User: What surface does this binder cover? It is a 90-residue minibinder against the bacterial tRNA threonylcarbamoyladenosine biosynthesis protein TsaE.

Target: MPPMTSANGELDIVSHGSAQTHRIGMRLGSMFTGGEIVLLDGDLGAGKTVLARGIAEGLGVTDPVTSPTFTIIHEYEGRLPLAHIDLYRLSGNGDISPTGIDDYLRGDGVTVVEWPGRAPDYFPEDHLLIAMRHLSESKRGLQFVPRGQKWRDCVGRLAREAFGG

Starting binder: MYYIARRGGRPVQVFLADEIIQEVAEEIMEEIEENAEENEETRELKRLLRQAMEIVSRGLTKTPEGLRKLQELDYKISPLYAKIKAKLAQ

The two are predicted to dock like this:
Amino acid sequence: MPPMTSANGELDIVSHGSAQTHRIGMRLGSMFTGGEIVLLDGDLGAGKTVLARGIAEGLGVTDPVTSPTFTIIHEYEGRLPLAHIDLYRLSGNGDISPTGIDDYLRGDGVTVVEWPGRAPDYFPEDHLLIAMRHLSESKRGLQFVPRGQKWRDCVGRLAREAFGG
Amino acid sequence: MYYIARRGGRPVQVFLADEIIQEVAEEIMEEIEENAEENEETRELKRLLRQAMEIVSRGLTKTPEGLRKLQELDYKISPLYAKIKAKLAQ
């Protein structure tokens, strides 16, 4: 199972538990320099919040990162500002513009978005999409889909360092 | 419609619209009442949810004080609800 990226820079791997998903997030977060947009797509239970929590810890965030109940955007402070955005409860084709999400998408911090399909055309092209799937009780599929050269380089580094080849 | 909590000394939060907050709180209340064991944690979660619903029903999200209180409630509700959900999945 060689952890090589595809011709498009994509990486598809299996995580064997929440601890591994969390460590992948920590590795990603440790690489960030500011301005990153990460989109986390997947059904409930696919591990999106576990991965987001890993990213936050890789950024040195010490506050707990949880699935928000009444909020859409929650800011955290690590070595870079982190905006955790969860669009799960965005109703229908609601206009996301009044939320102020654009300030984060254009900013110098890190933005992690859960449920990006609730606003499918809203995000800048330069982003990392991570498609997450439930495979079994312990296993999750993670497909890294880089958009733009910065992200292709990042995913390539992740493949070499996290999975060794 | 969305509400932006002030930045003060706390992280910025953007809240769901009033009617969606009401619906979400009612759904969680019902889920807990139907599926979870009554204990200190579920009683506290329900108490916090009722406070959030009262803020919304009284239109207090239109005031800085009401939004700040709702922010405080969400900080307490979210991890508590996540903990209770994790127990339900066991």

Advisor: It covers a target strand running from Ile72 to Glu77, the preceding loop with Asp63, Thr69 and Phe70, and a neighboring patch that includes Arg89, Thr99 and Tyr104. All structures and binding outcomes here are computer predictions, not measurements.

User: The first step swaps tyrosine 2 to tryptophan, isoleucine 21 to glutamate and isoleucine 28 to threonine. What happens?

Advisor: The binder's loop residue Tyr2 rests on target Ile72, Leu90 and Thr99. In its first helix, Ile21 meets target Phe70 and Ile28 grazes Thr69. The variant ranks far worse than the start and has no reliable pose. A charge beside the Phe70 ring is plausibly costly, but no swap can be blamed individually.

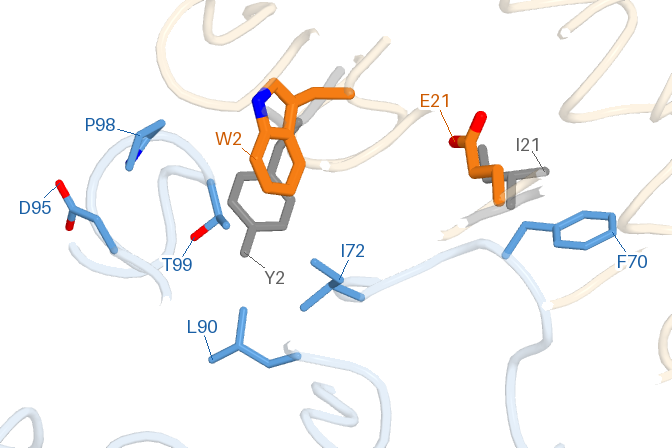
Tyrosine 2 to tryptophan and isoleucine 21 to glutamate, overlaid on the earlier pose near target Phe70, Ile72 and Thr99, with old side chains gray, new ones orange and target residues blue. These views use one predicted model apiece and draw its polar contacts as dashes; the text follows the consensus of the predictions, so the two can differ.

User: What about leucine 16 to glutamate?

Advisor: Leu16, on the binder's second strand, makes a backbone hydrogen bond with target Phe70 and nestles against Phe70, Ile72 and Arg89. The swap underperforms in silico, and the binder cannot be placed with confidence. Despite the arginine nearby, this spot seems to favor a nonpolar side chain.

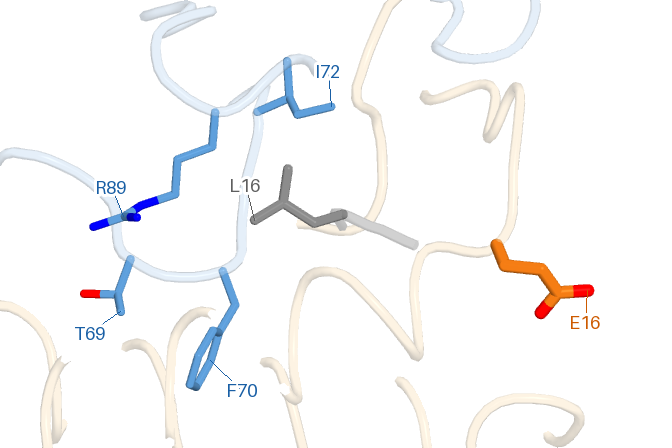
Leucine 16 to glutamate, overlaid on the earlier pose beside target Phe70, Ile72 and Arg89.

User: And isoleucine 20 to serine with serine 78 to alanine?

Advisor: Binder Ile20 has no consistent partner, while Ser78, in the third helix, hydrogen bonds to target Thr69. The ranking is about level, so the start remains the working design. Ala78 only skims target Thr66, Ser67 and Thr69, and binder Glu27 gains a salt bridge to Arg89. The serine's bonds may be dispensable, or compensated.

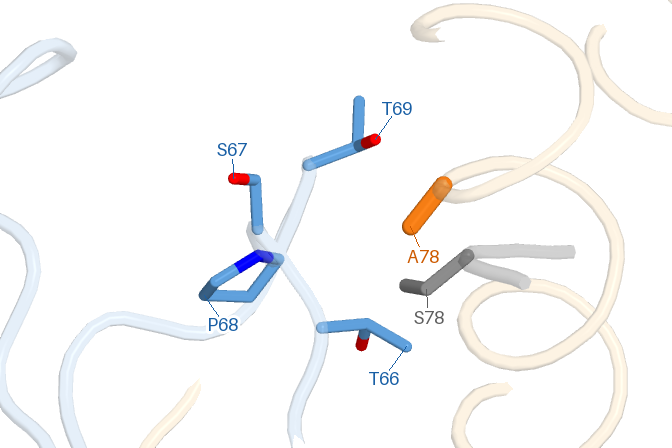
Serine 78 to alanine beside target Thr66, Ser67 and Thr69.

User: How does glutamate 27 to aspartate fare?

Advisor: In the working design, Glu27 on the first helix just brushes target Arg89. Predicted affinity is essentially unchanged, and the swap is not kept. The shorter aspartate makes no lasting contact, suggesting that this touch matters little.

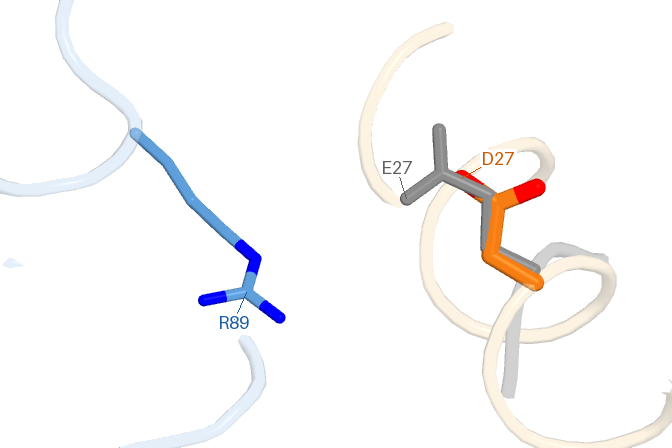
Glutamate 27 to aspartate near target Arg89.

User: What comes of phenylalanine 15 to serine plus leucine 16 to alanine?

Advisor: Binder Phe15 lies against target Thr71, and Leu16 against Phe70, Ile72 and Arg89. The pair ranks worse and yields no trustworthy pose. Lost nonpolar bulk would fit both replacements of Leu16, though Ser15 may contribute here.

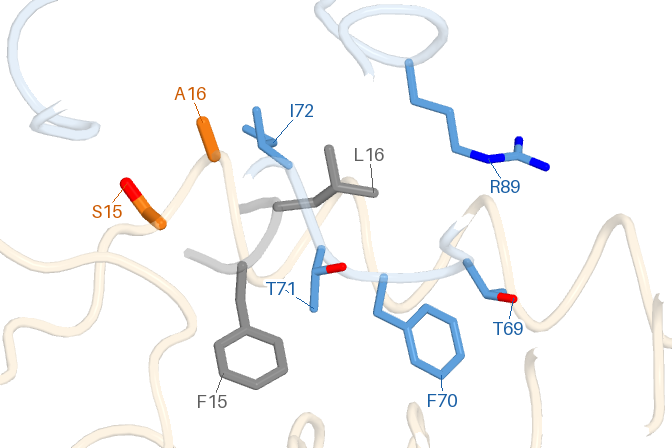
Phenylalanine 15 to serine and leucine 16 to alanine, overlaid on the earlier pose near target Phe70, Thr71 and Ile72.

User: What does valine 12 to arginine do?

Advisor: Val12, on the binder's second strand, pairs backbones with target Glu75 and leans on it. The variant ranks better and becomes the working design. Arg12 trades those contacts for a backbone hydrogen bond to target Tyr104, while binder Gln13 bonds to target Ile73 and binder Asp74 to target His74. A positive charge may suit this acidic neighborhood, although Arg12 forms no salt bridge.

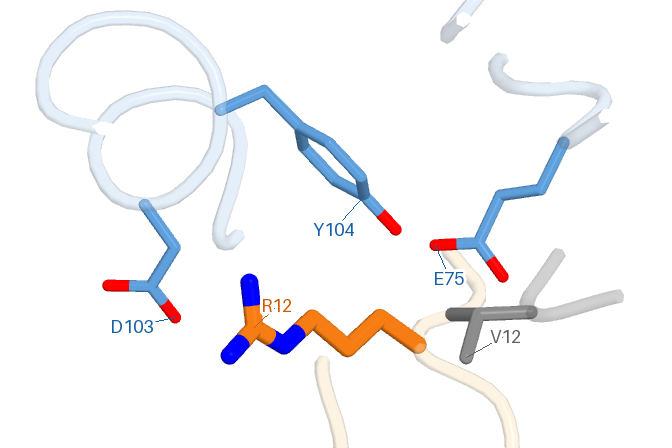
Valine 12 to arginine near target Glu75, Asp103 and Tyr104.

User: And proline 11 to arginine with isoleucine 20 to arginine?

Advisor: Binder Pro11 grazes target Glu75, and Ile20, in the first helix, still lacks a partner. Predicted affinity is higher, so both swaps carry forward. Arg11 also only grazes Glu75, but Arg20 hydrogen bonds to the backbone of target Arg89. Binder Arg12 and Val14 show restored backbone pairing with target Glu75 and Ile73. Either the new bond or a more regular strand without proline could explain the gain.

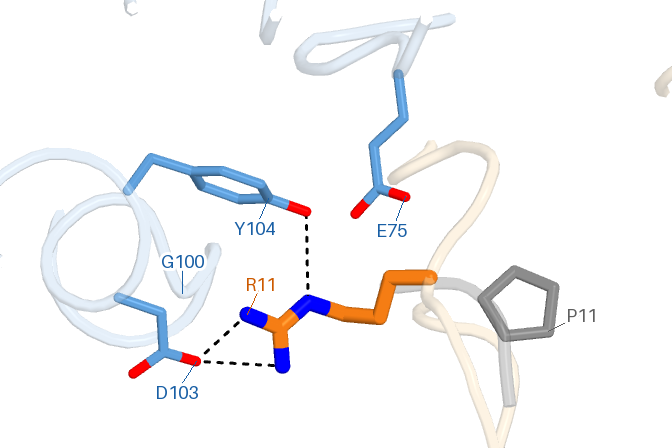
Proline 11 to arginine near target Glu75 and Tyr104.

User: This step has arginine 10 to methionine, isoleucine 28 to glutamine and aspartate 74 to lysine. How does it rank?

Advisor: Binder Arg10 lightly touches target Glu75 and Glu77, as Ile28 does Thr69 and Arg89. Asp74, in the binder's third helix, hydrogen bonds to target Thr71 and the backbone of Thr69 and Phe70. The variant ranks far worse, with no dependable pose. Lysine cannot accept hydrogen bonds as aspartate does, making it the likeliest cause, though it is not tested alone.

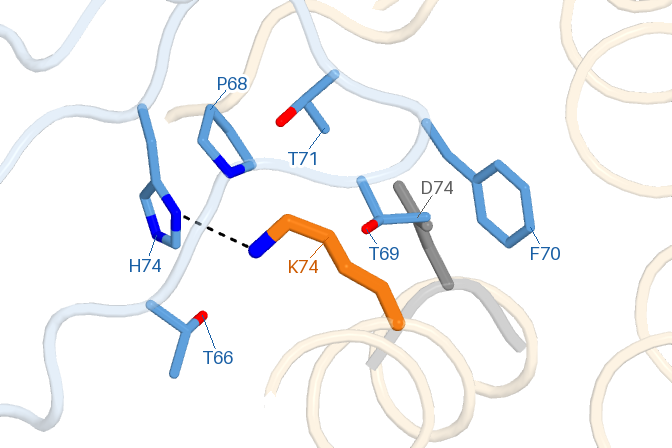
Aspartate 74 to lysine beside target Thr69, Phe70 and Thr71.

User: What about tyrosine 3 to asparagine, glycine 8 to alanine and arginine 11 to tryptophan?

Advisor: The binder's Tyr3, on the first strand, and Gly8, in a loop, have no stable contacts, and Arg11 skims target Glu75. This set outperforms the working design in silico and replaces it. Trp11 lies against Glu75, perhaps helped by its broad ring, and binder Tyr2 gains contact with target Leu90 and a bond to the Asp95 backbone. Asn3 and Ala8 find no regular partner.

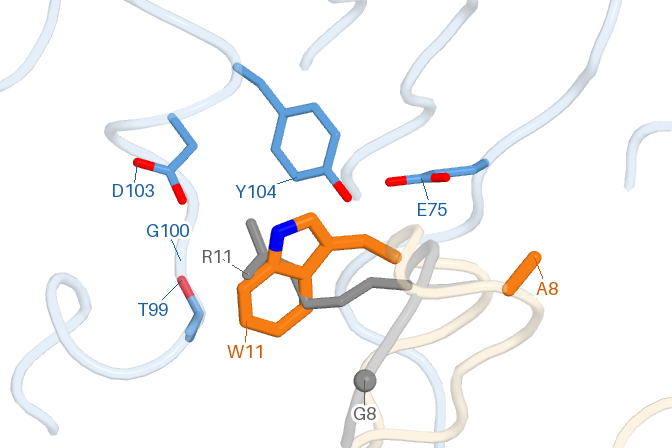
Arginine 11 to tryptophan and glycine 8 to alanine, with target Glu75, Asp103 and Tyr104.

User: And changing asparagine 3 to tyrosine by itself?

Advisor: Binder Asn3 has no persistent contact with the target. The reversal ranks worse, so asparagine stays. Tyr3 has none either, but hydrogen bonds vanish between binder Tyr2 and target Asp95, and between binder Tyr75 and target His74. Asn3 thus appears to help indirectly, in a way its own contacts do not explain.

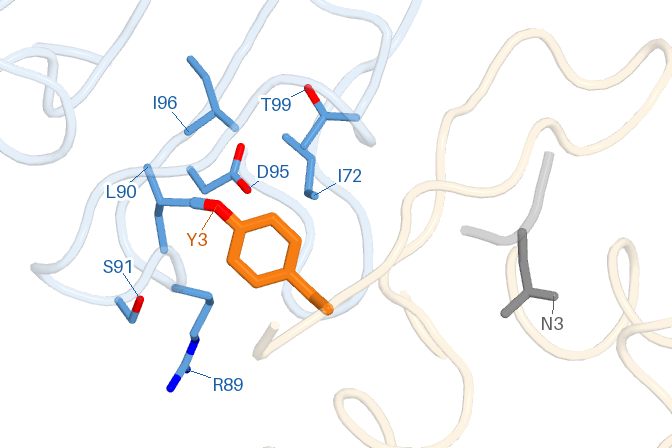
Asparagine 3 to tyrosine, with the old binder overlaid on the new pose near target Leu90, Asp95 and Thr99.

User: How do phenylalanine 15 to leucine and glutamate 27 to aspartate do together?

Advisor: Binder Phe15 now rests on target Phe70, and Glu27 brushes Arg89. Predicted affinity is higher, and both join the working design. Leu15 keeps the Phe70 contact, while Asp27 has no steady one. Since the aspartate made no difference earlier, a better fit by leucine is the likelier reason, though the surrounding design has changed.

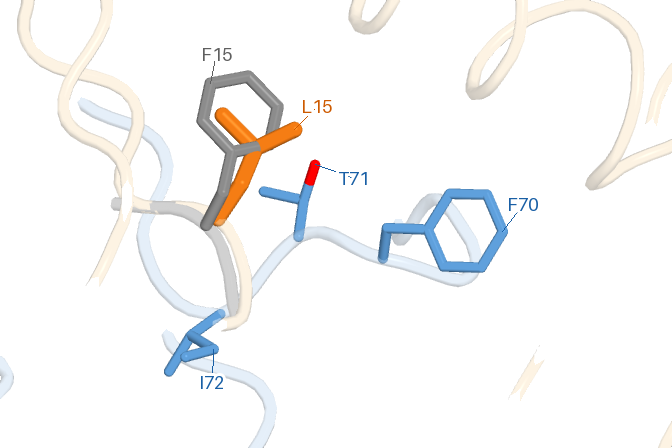
Phenylalanine 15 to leucine beside target Phe70, Thr71 and Ile72.

User: What follows from tryptophan 11 to arginine with tyrosine 81 to arginine?

Advisor: Binder Trp11 covers target Glu75 and Glu77, and Tyr81, in the third helix, just reaches Thr69 and Arg89. The variant ranks about the same and is not adopted. Arg11 forms a salt bridge with target Asp63 and lies along Glu75 and Tyr76, while Arg81 puts positive charge near target Arg89. A benefit and a repulsion may cancel.

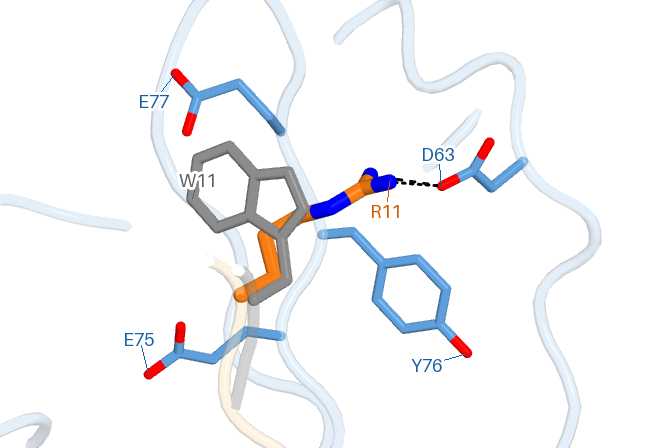
Tryptophan 11 to arginine among target Asp63, Glu75, Tyr76 and Glu77.

User: And valine 14 to phenylalanine?

Advisor: Val14, on the binder's second strand, pairs backbones with target Ile72 and Ile73 and sits against Ile73. Predicted affinity is far lower. Phe14 touches more of the target, including Gly100 and Tyr104, but loses the Ile73 backbone bond, and binder Tyr2 comes off target Ile72, Pro98 and Thr99. The ring probably wedges the surfaces apart.

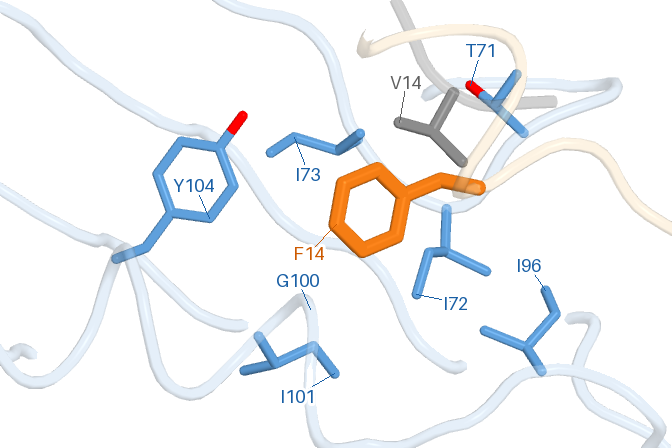
Valine 14 to phenylalanine among target Ile72, Ile73, Gly100 and Tyr104.

User: What happens with arginine 7 to glutamate?

Advisor: Arg7, on the binder's first strand, forms a salt bridge with target Asp63 and bonds to the Glu75 backbone. The swap underperforms by a wide margin in silico. Glu7 holds no contact, and binder Arg12 loses its pairing with target Glu75, although binder Ser78 gains bonds to Thr69. The acidic patch likely repels the glutamate and loosens this end of the interface.

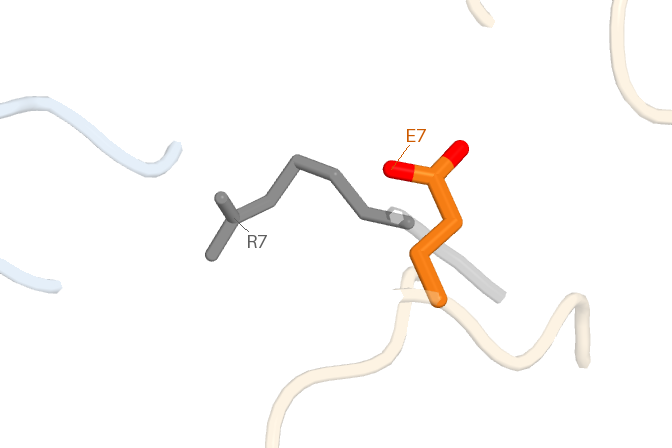
Arginine 7 to glutamate, with the old binder overlaid on the new pose and no target residue near enough to draw.

User: How about tyrosine 2 to phenylalanine?

Advisor: Binder Tyr2 sits on target Ile72, Pro98 and Thr99 and bonds to the Asp95 backbone. The ranking hardly moves, and tyrosine stays. Phe2 loses that bond but keeps the packing and adds target Leu90, so the hydroxyl seems optional.

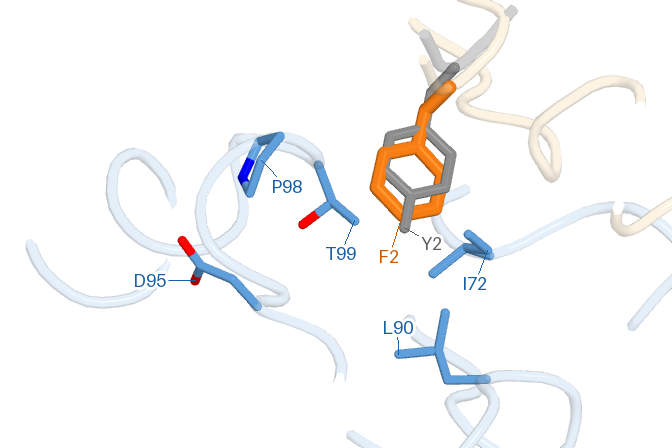
Tyrosine 2 to phenylalanine near target Ile72, Leu90, Asp95, Pro98 and Thr99.

User: Which design ranks best overall?

Advisor: The working design from step eleven, which ranks far better than the start and has a confidently predicted interface. It carries Asn3, Ala8, Trp11, Arg12, Leu15, Arg20 and Asp27.

Final binder: MYNIARRAGRWRQVLLADERIQEVAEDIMEEIEENAEENEETRELKRLLRQAMEIVSRGLTKTPEGLRKLQELDYKISPLYAKIKAKLAQ

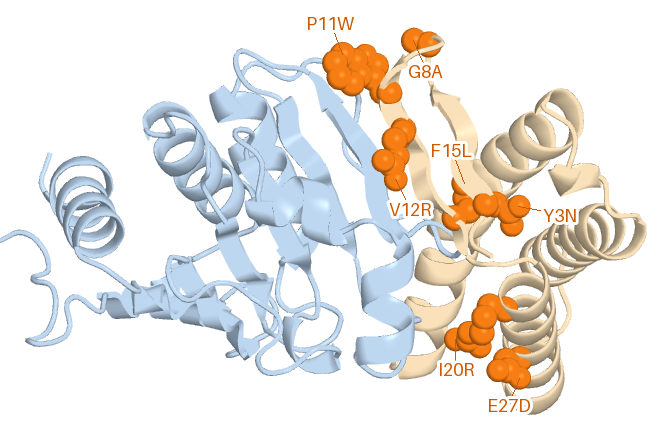
The final complex, with the target pale blue, the binder pale orange and side chains that differ from the start as orange spheres.

User: So what does this target want from a binder?

Advisor: The predictions favor a binder strand whose positions 12, 14 and 16 pair with the target backbone from Phe70 to Glu75, with a compact valine at 14 and a nonpolar leucine at 16. Around target Phe70 they favor hydrophobic side chains, here binder Leu15, Leu16, Ile21, Val24 and Ile77, with binder Asp74 hydrogen bonding to that loop.

Toward the target's acidic Asp63 and Glu75, they favor arginine at binder positions 7 and 12. Binder position 2 takes tyrosine or phenylalanine, and position 3 prefers asparagine to tyrosine. They argue against glutamate at 7 or 16 and a bulky ring at 14. Less certainly, because those swaps come in groups, they also disfavor lysine at 74, glutamate at 21 and small side chains at 15 and 16.